Side-chain edits in a minibinder against a Rhipicephalus RNF185-like ligase

The starting design was a helical minibinder of 78 residues, modeled with its second and third helices lying against the target, an RNF185-like E3 ubiquitin-protein ligase from Rhipicephalus. All structures and binding outcomes described here were computed, and none was tested by experiment.

Target sequence: MNRTDYDTAFSCPVCLGPSQNMVFGMCQHFVCASCLYEPVDESLKAALQCCPICKAKNAFPLYCPDIPDTTKQLMNIAGVVKCPRKRCGEEMWTWEEKEHEKVAENFNGVTVVF

Starting binder sequence: SREMLKARVERMIAELEEIKARQPVSKDFAYKLESVKRLVEEATDEELSPGALRMILVLLEYIKMMHEEYQKILKANQ

Here is the predicted structure of the unmutated complex.
Amino acid sequence: MNRTDYDTAFSCPVCLGPSQNMVFGMCQHFVCASCLYEPVDESLKAALQCCPICKAKNAFPLYCPDIPDTTKQLMNIAGVVKCPRKRCGEEMWTWEEKEHEKVAENFNGVTVVF
Amino acid sequence: SREMLKARVERMIAELEEIKARQPVSKDFAYKLESVKRLVEEATDEELSPGALRMILVLLEYIKMMHEEYQKILKANQ
């Protein structure tokens, strides 16, 4: 197994990014909660009424579930971390922390100029 | 099946424990192996779904692969 296979195995198939908040469907495939659910009312997005991998109907809960601690722990062991800054909370791979730290230090309410 | 996947997870954990008992291992290897063991021991059967067990197997294979790289580094430094 190589690094690309590993990253693929632990990435959301919709956004291709890391998350500790993975939701498993009845089909046993997973998608991150932010890809599955509307931000305001946490209802299942219309585009995800079927699993994006196997097309199983009604694979995911109609509302965002509580994510089990075991799921979060597994993703953490795999190398997914969350920014400790409460107003940020961005999820990233452990090897991305250094670059994220530089951007996060440029702070709440401050426009970053490139 | 779920039971077959769990048996594979347990066998692979045992293999990695044997490596740890007989070889120098990295701190990351020891941390990840112990963390997976506790997760598997403490999780409910519902939390250890077939999907979760497949992910655990991938993680355990990765830990083994990283150990093989660690051994190469140790030999190069001898």

On binder helix 2, K32, S35 and V36 gathered around target I77, with K32 hydrogen bonding to its backbone, and L39 lay against target Q73 and L74. Binder S49 and the backbone of G51 hydrogen bonded to target Q28. Along helix 3, M55 sat among target F10, F24, F30, L74 and M75, while V58, L59, Y62 and M65 reached the target's N-terminal region. Each variant was made from the best design so far and compared with it.

L39F, in helix 2, was expected to weaken binding. The phenylalanine retained the leucine's contacts with target Q73 and L74 and added T70, but binder K32 and V36 stopped packing against target I77, and S49 lost its hydrogen bond to target Q28. The larger ring may have disturbed the seating of the helix.

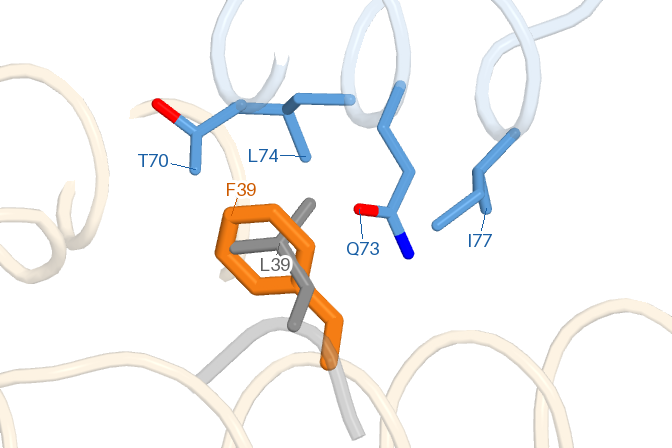
L39F near target T70, Q73, L74 and I77, with the old side chain in gray, the new one in orange and target residues in blue. These views use one predicted model apiece and draw its polar contacts as dashes; the text follows the consensus of the predictions, so the two can differ.

The I56R mutant, altered in helix 3, was predicted to bind far less avidly than the starting design. Arginine still touched target L74, and binder L39 gained target I77, but the contacts of V36 with target I77 and of E47 with target T70 disappeared. Placing a charge against a hydrophobic leucine was probably costly.

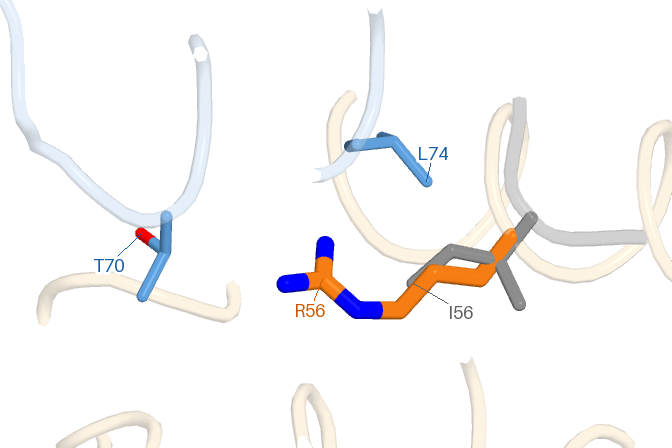
I56R with target T70 and L74.

L39Y was a probable impairment to binding. Tyrosine made the same packing contacts as phenylalanine, plus a hydrogen bond to the backbone of target T70. Binder K32 and V36 again lost their packing on target I77, suggesting that the extra bond could not offset an aromatic ring's bulk.

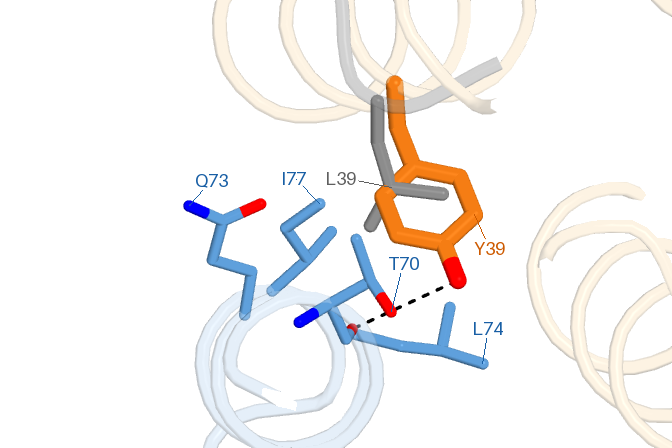
L39Y with target T70, Q73, L74 and I77.

Together, L39H, S49T and G51A made the modeled binder stick less tightly. Histidine exchanged target Q73 for T70, and binder V36 came away from target I77. Threonine only grazed target Q28, giving up the serine's hydrogen bond, whereas alanine kept the backbone bond and packed against target F24 and Q28. No single edit could be blamed.

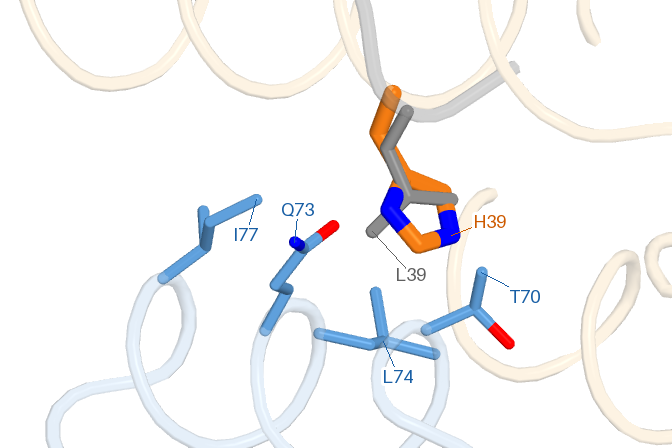
L39H with target T70, Q73, L74 and I77.

With M55L, in helix 3, predicted affinity went up. Leucine kept target F10, F24, F30 and L74 and gave up M75, so added contacts did not explain the gain. A less flexible hydrophobic side chain may have fitted this largely aromatic pocket at a lower entropic cost. The variant became the best design so far.

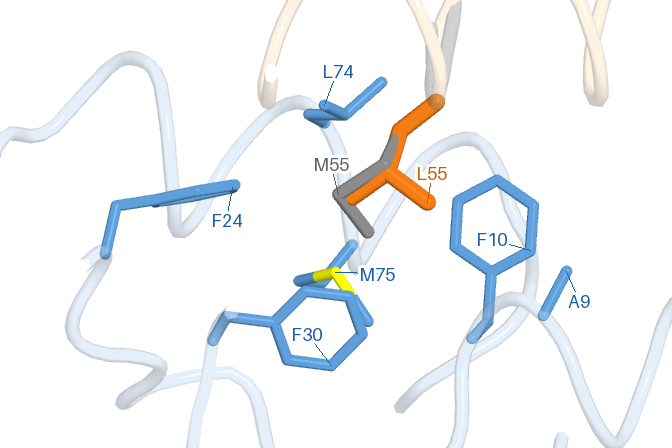
M55L with target F10, F24, F30, L74 and M75.

Introducing P50I at the start of helix 3 left the computed affinity about the same. Isoleucine rested against target Q28 as proline had and added a backbone hydrogen bond to it, with no evident benefit. Proline was retained.

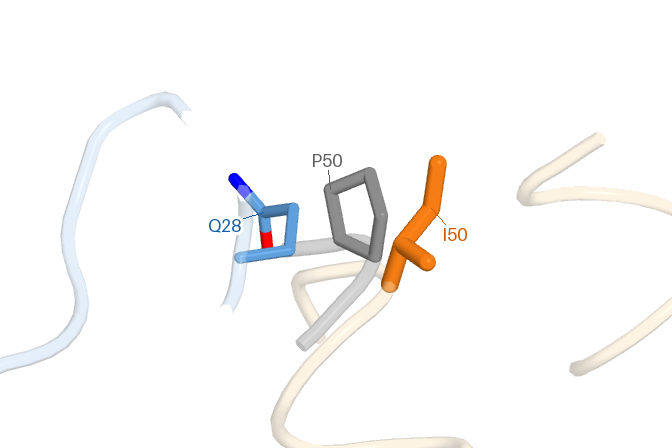
P50I with target Q28.

The combination of L39Q, L55V and E61D was expected to weaken binding. Glutamine lost the contact that L39 now made with target I77, valine touched the same pocket residues as L55, and aspartate lost the glutamate's faint contact with target M1. Binder L59 shifted from target Y6 toward F10 and A78, V58 left target M1, and the S49 hydrogen bond broke. Poorer hydrophobic filling was a plausible cause, although the edits were not separated.

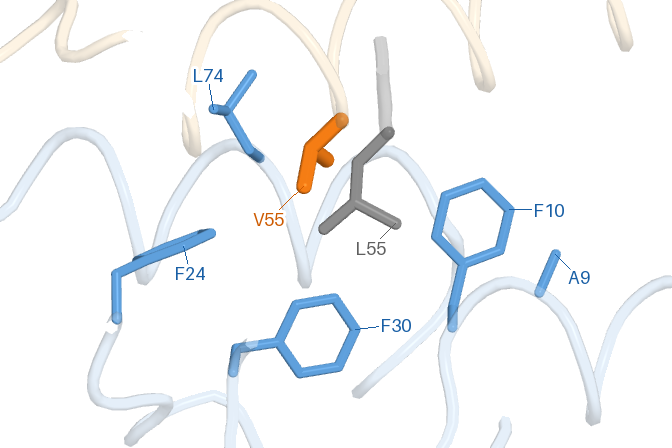
L55V with target F10, F24, F30 and L74.

The mutant carrying K32E, E47I and Y62F was predicted to bind less avidly than the best design so far. Loop residue 47 still touched target T70, and F62 added target R3 to the tyrosine's contacts with M1 and Y6. The clearest loss was at position 32, where glutamate scarcely reached target I77 and made no hydrogen bond. Unlike lysine, a carboxylate cannot donate to a backbone carbonyl, which may have contributed.

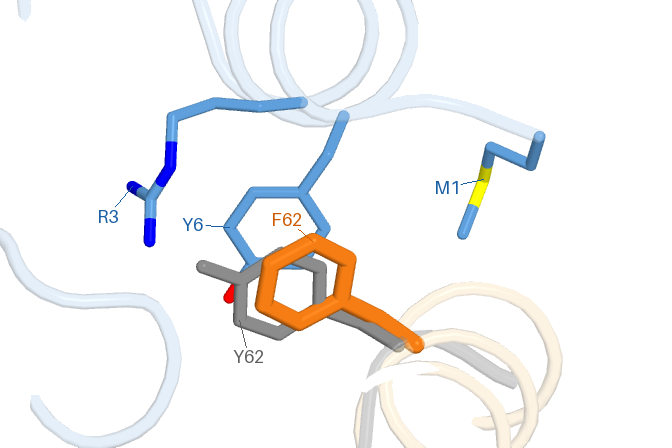
Y62F with target M1, R3 and Y6.

A52I, early in helix 3, was a probable improvement. Alanine had only brushed target F24 and L74, whereas isoleucine packed against both and against T71. Binder E47 also gained a hydrogen bond to target T70. The larger side chain apparently filled spare room beside the pocket holding L55, and the edit was carried forward.

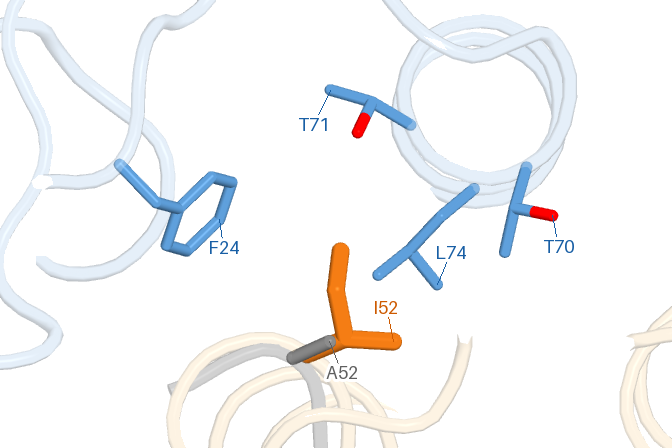
A52I with target F24, T70, T71 and L74.

L39I, L55T and E61P together made the binder stick much less tightly in the model. I39 lost target T70, T55 lost target F24 and F30, and P61 had no stable contact. Binder E47 left target T70 and the S49 hydrogen bond broke, while Y31, V36 and L59 gained contacts with target N76, I77 and A78, respectively. A small polar residue in the pocket and a proline within helix 3 were both plausible liabilities.

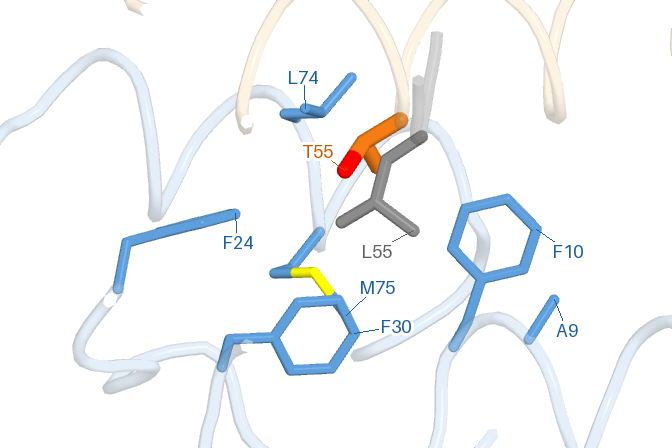
L55T with target F10, F24, F30 and L74.

For S26F, L59I and M65A combined, predicted affinity rose. In a loop where serine had made no lasting contact, phenylalanine reached target V112. I59 kept target I77 and traded Y6 for F10 and A78, while binder V58 picked up target Y6. A65 largely gave up the methionine's contacts with target M1 and N2, and binder I56 eased away from target L74. New hydrophobic packing may have outweighed these losses, but credit could not be divided. All three edits were kept.

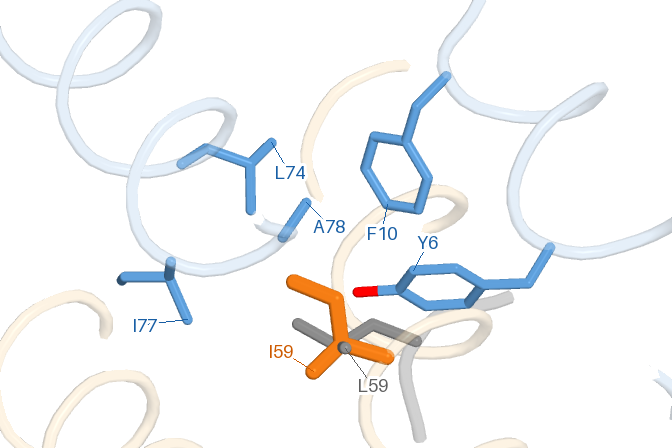
L59I with target Y6, F10, I77 and A78.

Introducing L39V, G51I and Y62F sharply decreased the computed affinity. Valine barely reached the target helix where leucine had packed against T70, Q73, L74 and I77. I51 kept its backbone hydrogen bond and packed against target F24 and Q28, but binder P50 lost that glutamine. F62 again added target R3, and I59 gained target L74. Too little side chain at 39 and too much at 51 could each have contributed.

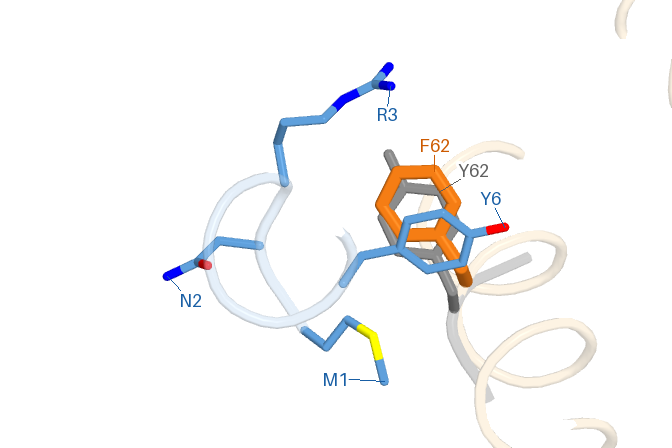
Y62F with target M1, R3 and Y6.

I56V, V58N and I73P, all in helix 3, were together expected to weaken binding greatly. V56 made firmer contact with target L74, but N58 kept only F10 of the target patch formed by M1, Y6, A9 and F10. P73 lost the isoleucine's contact with target F114. Both the polar amide on a hydrophobic surface and proline's tendency to break helices were possible causes.

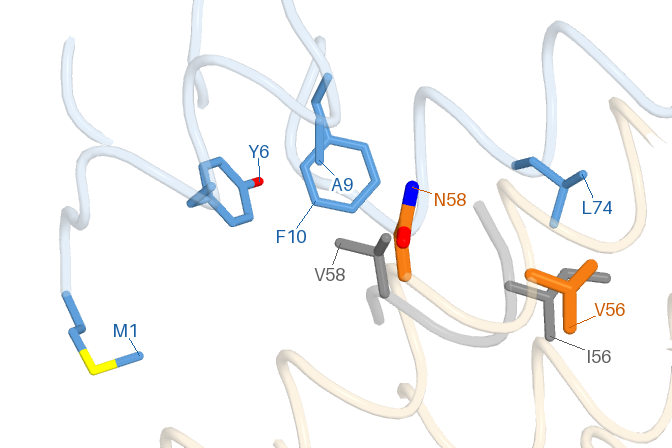
V58N and I56V with target M1, Y6, A9, F10 and L74.

The mutant with D28N, A43V and I59K was predicted to bind far less avidly than the best design so far. It could not be placed reliably on the target, so its contacts were unknown. Previously, binder D28 had made no stable contact, A43 had grazed target T70, and I59 had packed among target F10, I77 and A78. A charge in that nonpolar site was the likeliest explanation, though an unproven one.

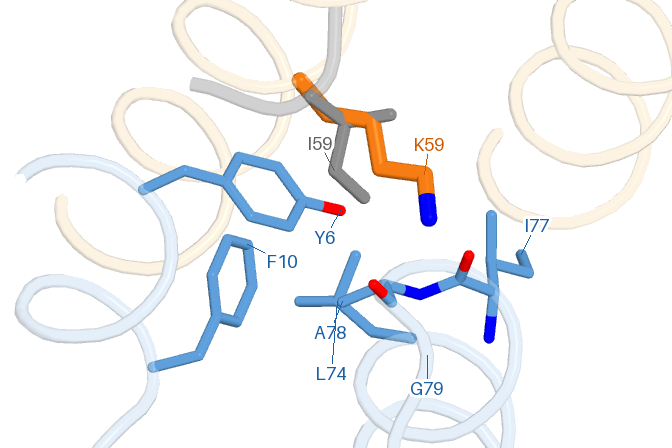
I59K, with the variant laid onto the earlier design's pose, near target F10, I77 and A78.

L55E was a probable severe impairment. Glutamate touched the same target residues as leucine (F10, F24, F30 and L74), while binder I52 lost target L74 and V58 lost target A9. Burying a carboxylate without a charged partner probably cost far more than these modest contact changes suggested.

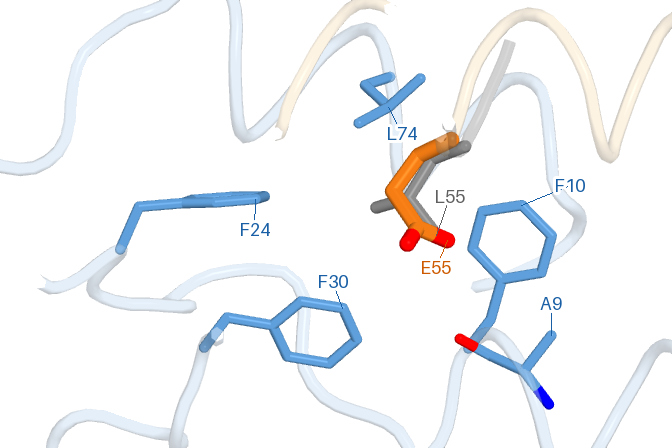
L55E with target F10, F24, F30 and L74.

G51L made the modeled binder stick far less tightly. The binder adopted a different pose, in which leucine had no stable target contact and the glycine's backbone hydrogen bond to target Q28 was gone. Variants containing alanine or isoleucine here had also fared worse, albeit with other edits, consistent with this position suiting a close backbone approach.

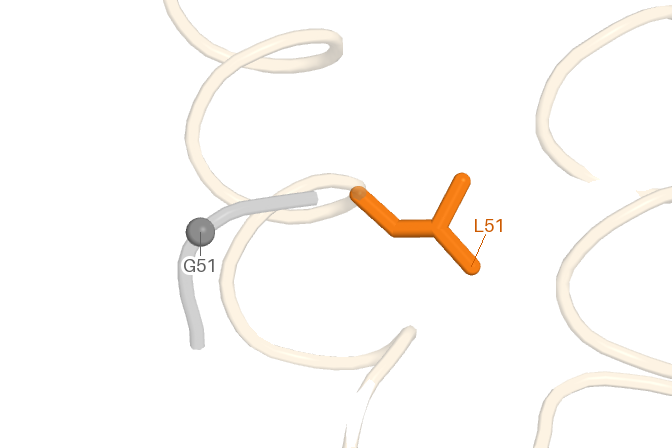
G51L, with the old binder laid onto the new pose and no target residue close enough to be drawn.

With M66L, in helix 3, predicted affinity stayed essentially flat. Neither side chain made lasting contact with the target, which probably explained the indifference. Methionine was retained.

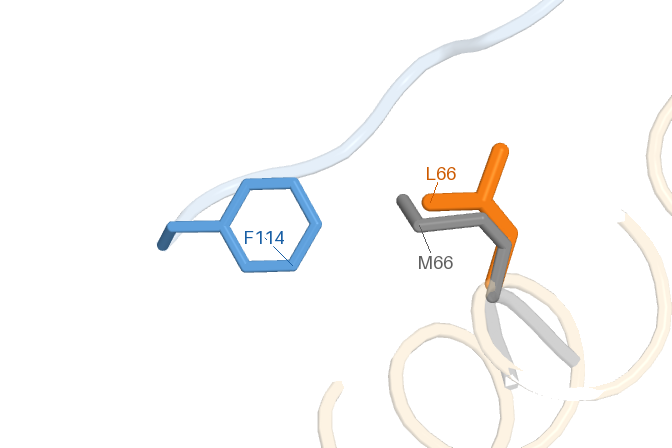
M66L with target F114.

The best design overall carried S26F, A52I, M55L, L59I and M65A. It had a confidently modeled interface and was predicted to bind far better than the starting design.

Final binder sequence: SREMLKARVERMIAELEEIKARQPVFKDFAYKLESVKRLVEEATDEELSPGILRLILVILEYIKAMHEEYQKILKANQ

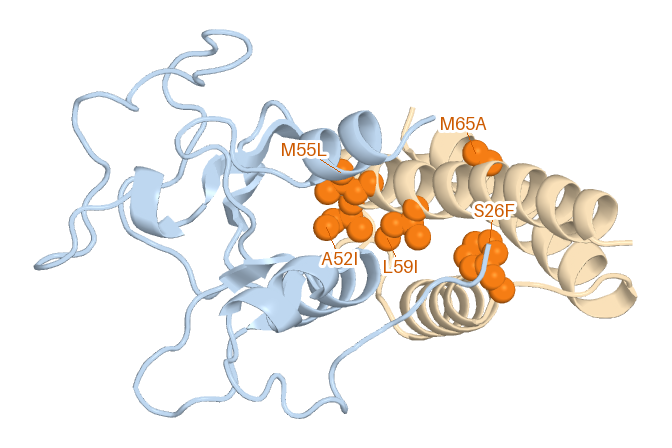
The final complex, with the target in pale blue, the binder in pale orange and the side chains that differ from the start as orange spheres.

The predictions favored an aliphatic center for this interface: binder L55 in the pocket of target F10, F24, F30 and L74, I52 beside it, and L39 along the target helix from T70 to I77. They also favored glycine at binder position 51, with its backbone bonded to target Q28. With support only from combined edits, they favored V58 and I59 around target F10, K32 bonded to the backbone of target I77, and F26 and I73 against target V112 and F114. Binder positions 50 and 66 each tolerated the substitution tried. The predictions argued against aromatic rings at 39, bulk at 51 and charge at 55 or 56, and less directly against small or polar residues at 39 and 55, polar or charged residues at 58 and 59, and proline within helix 3.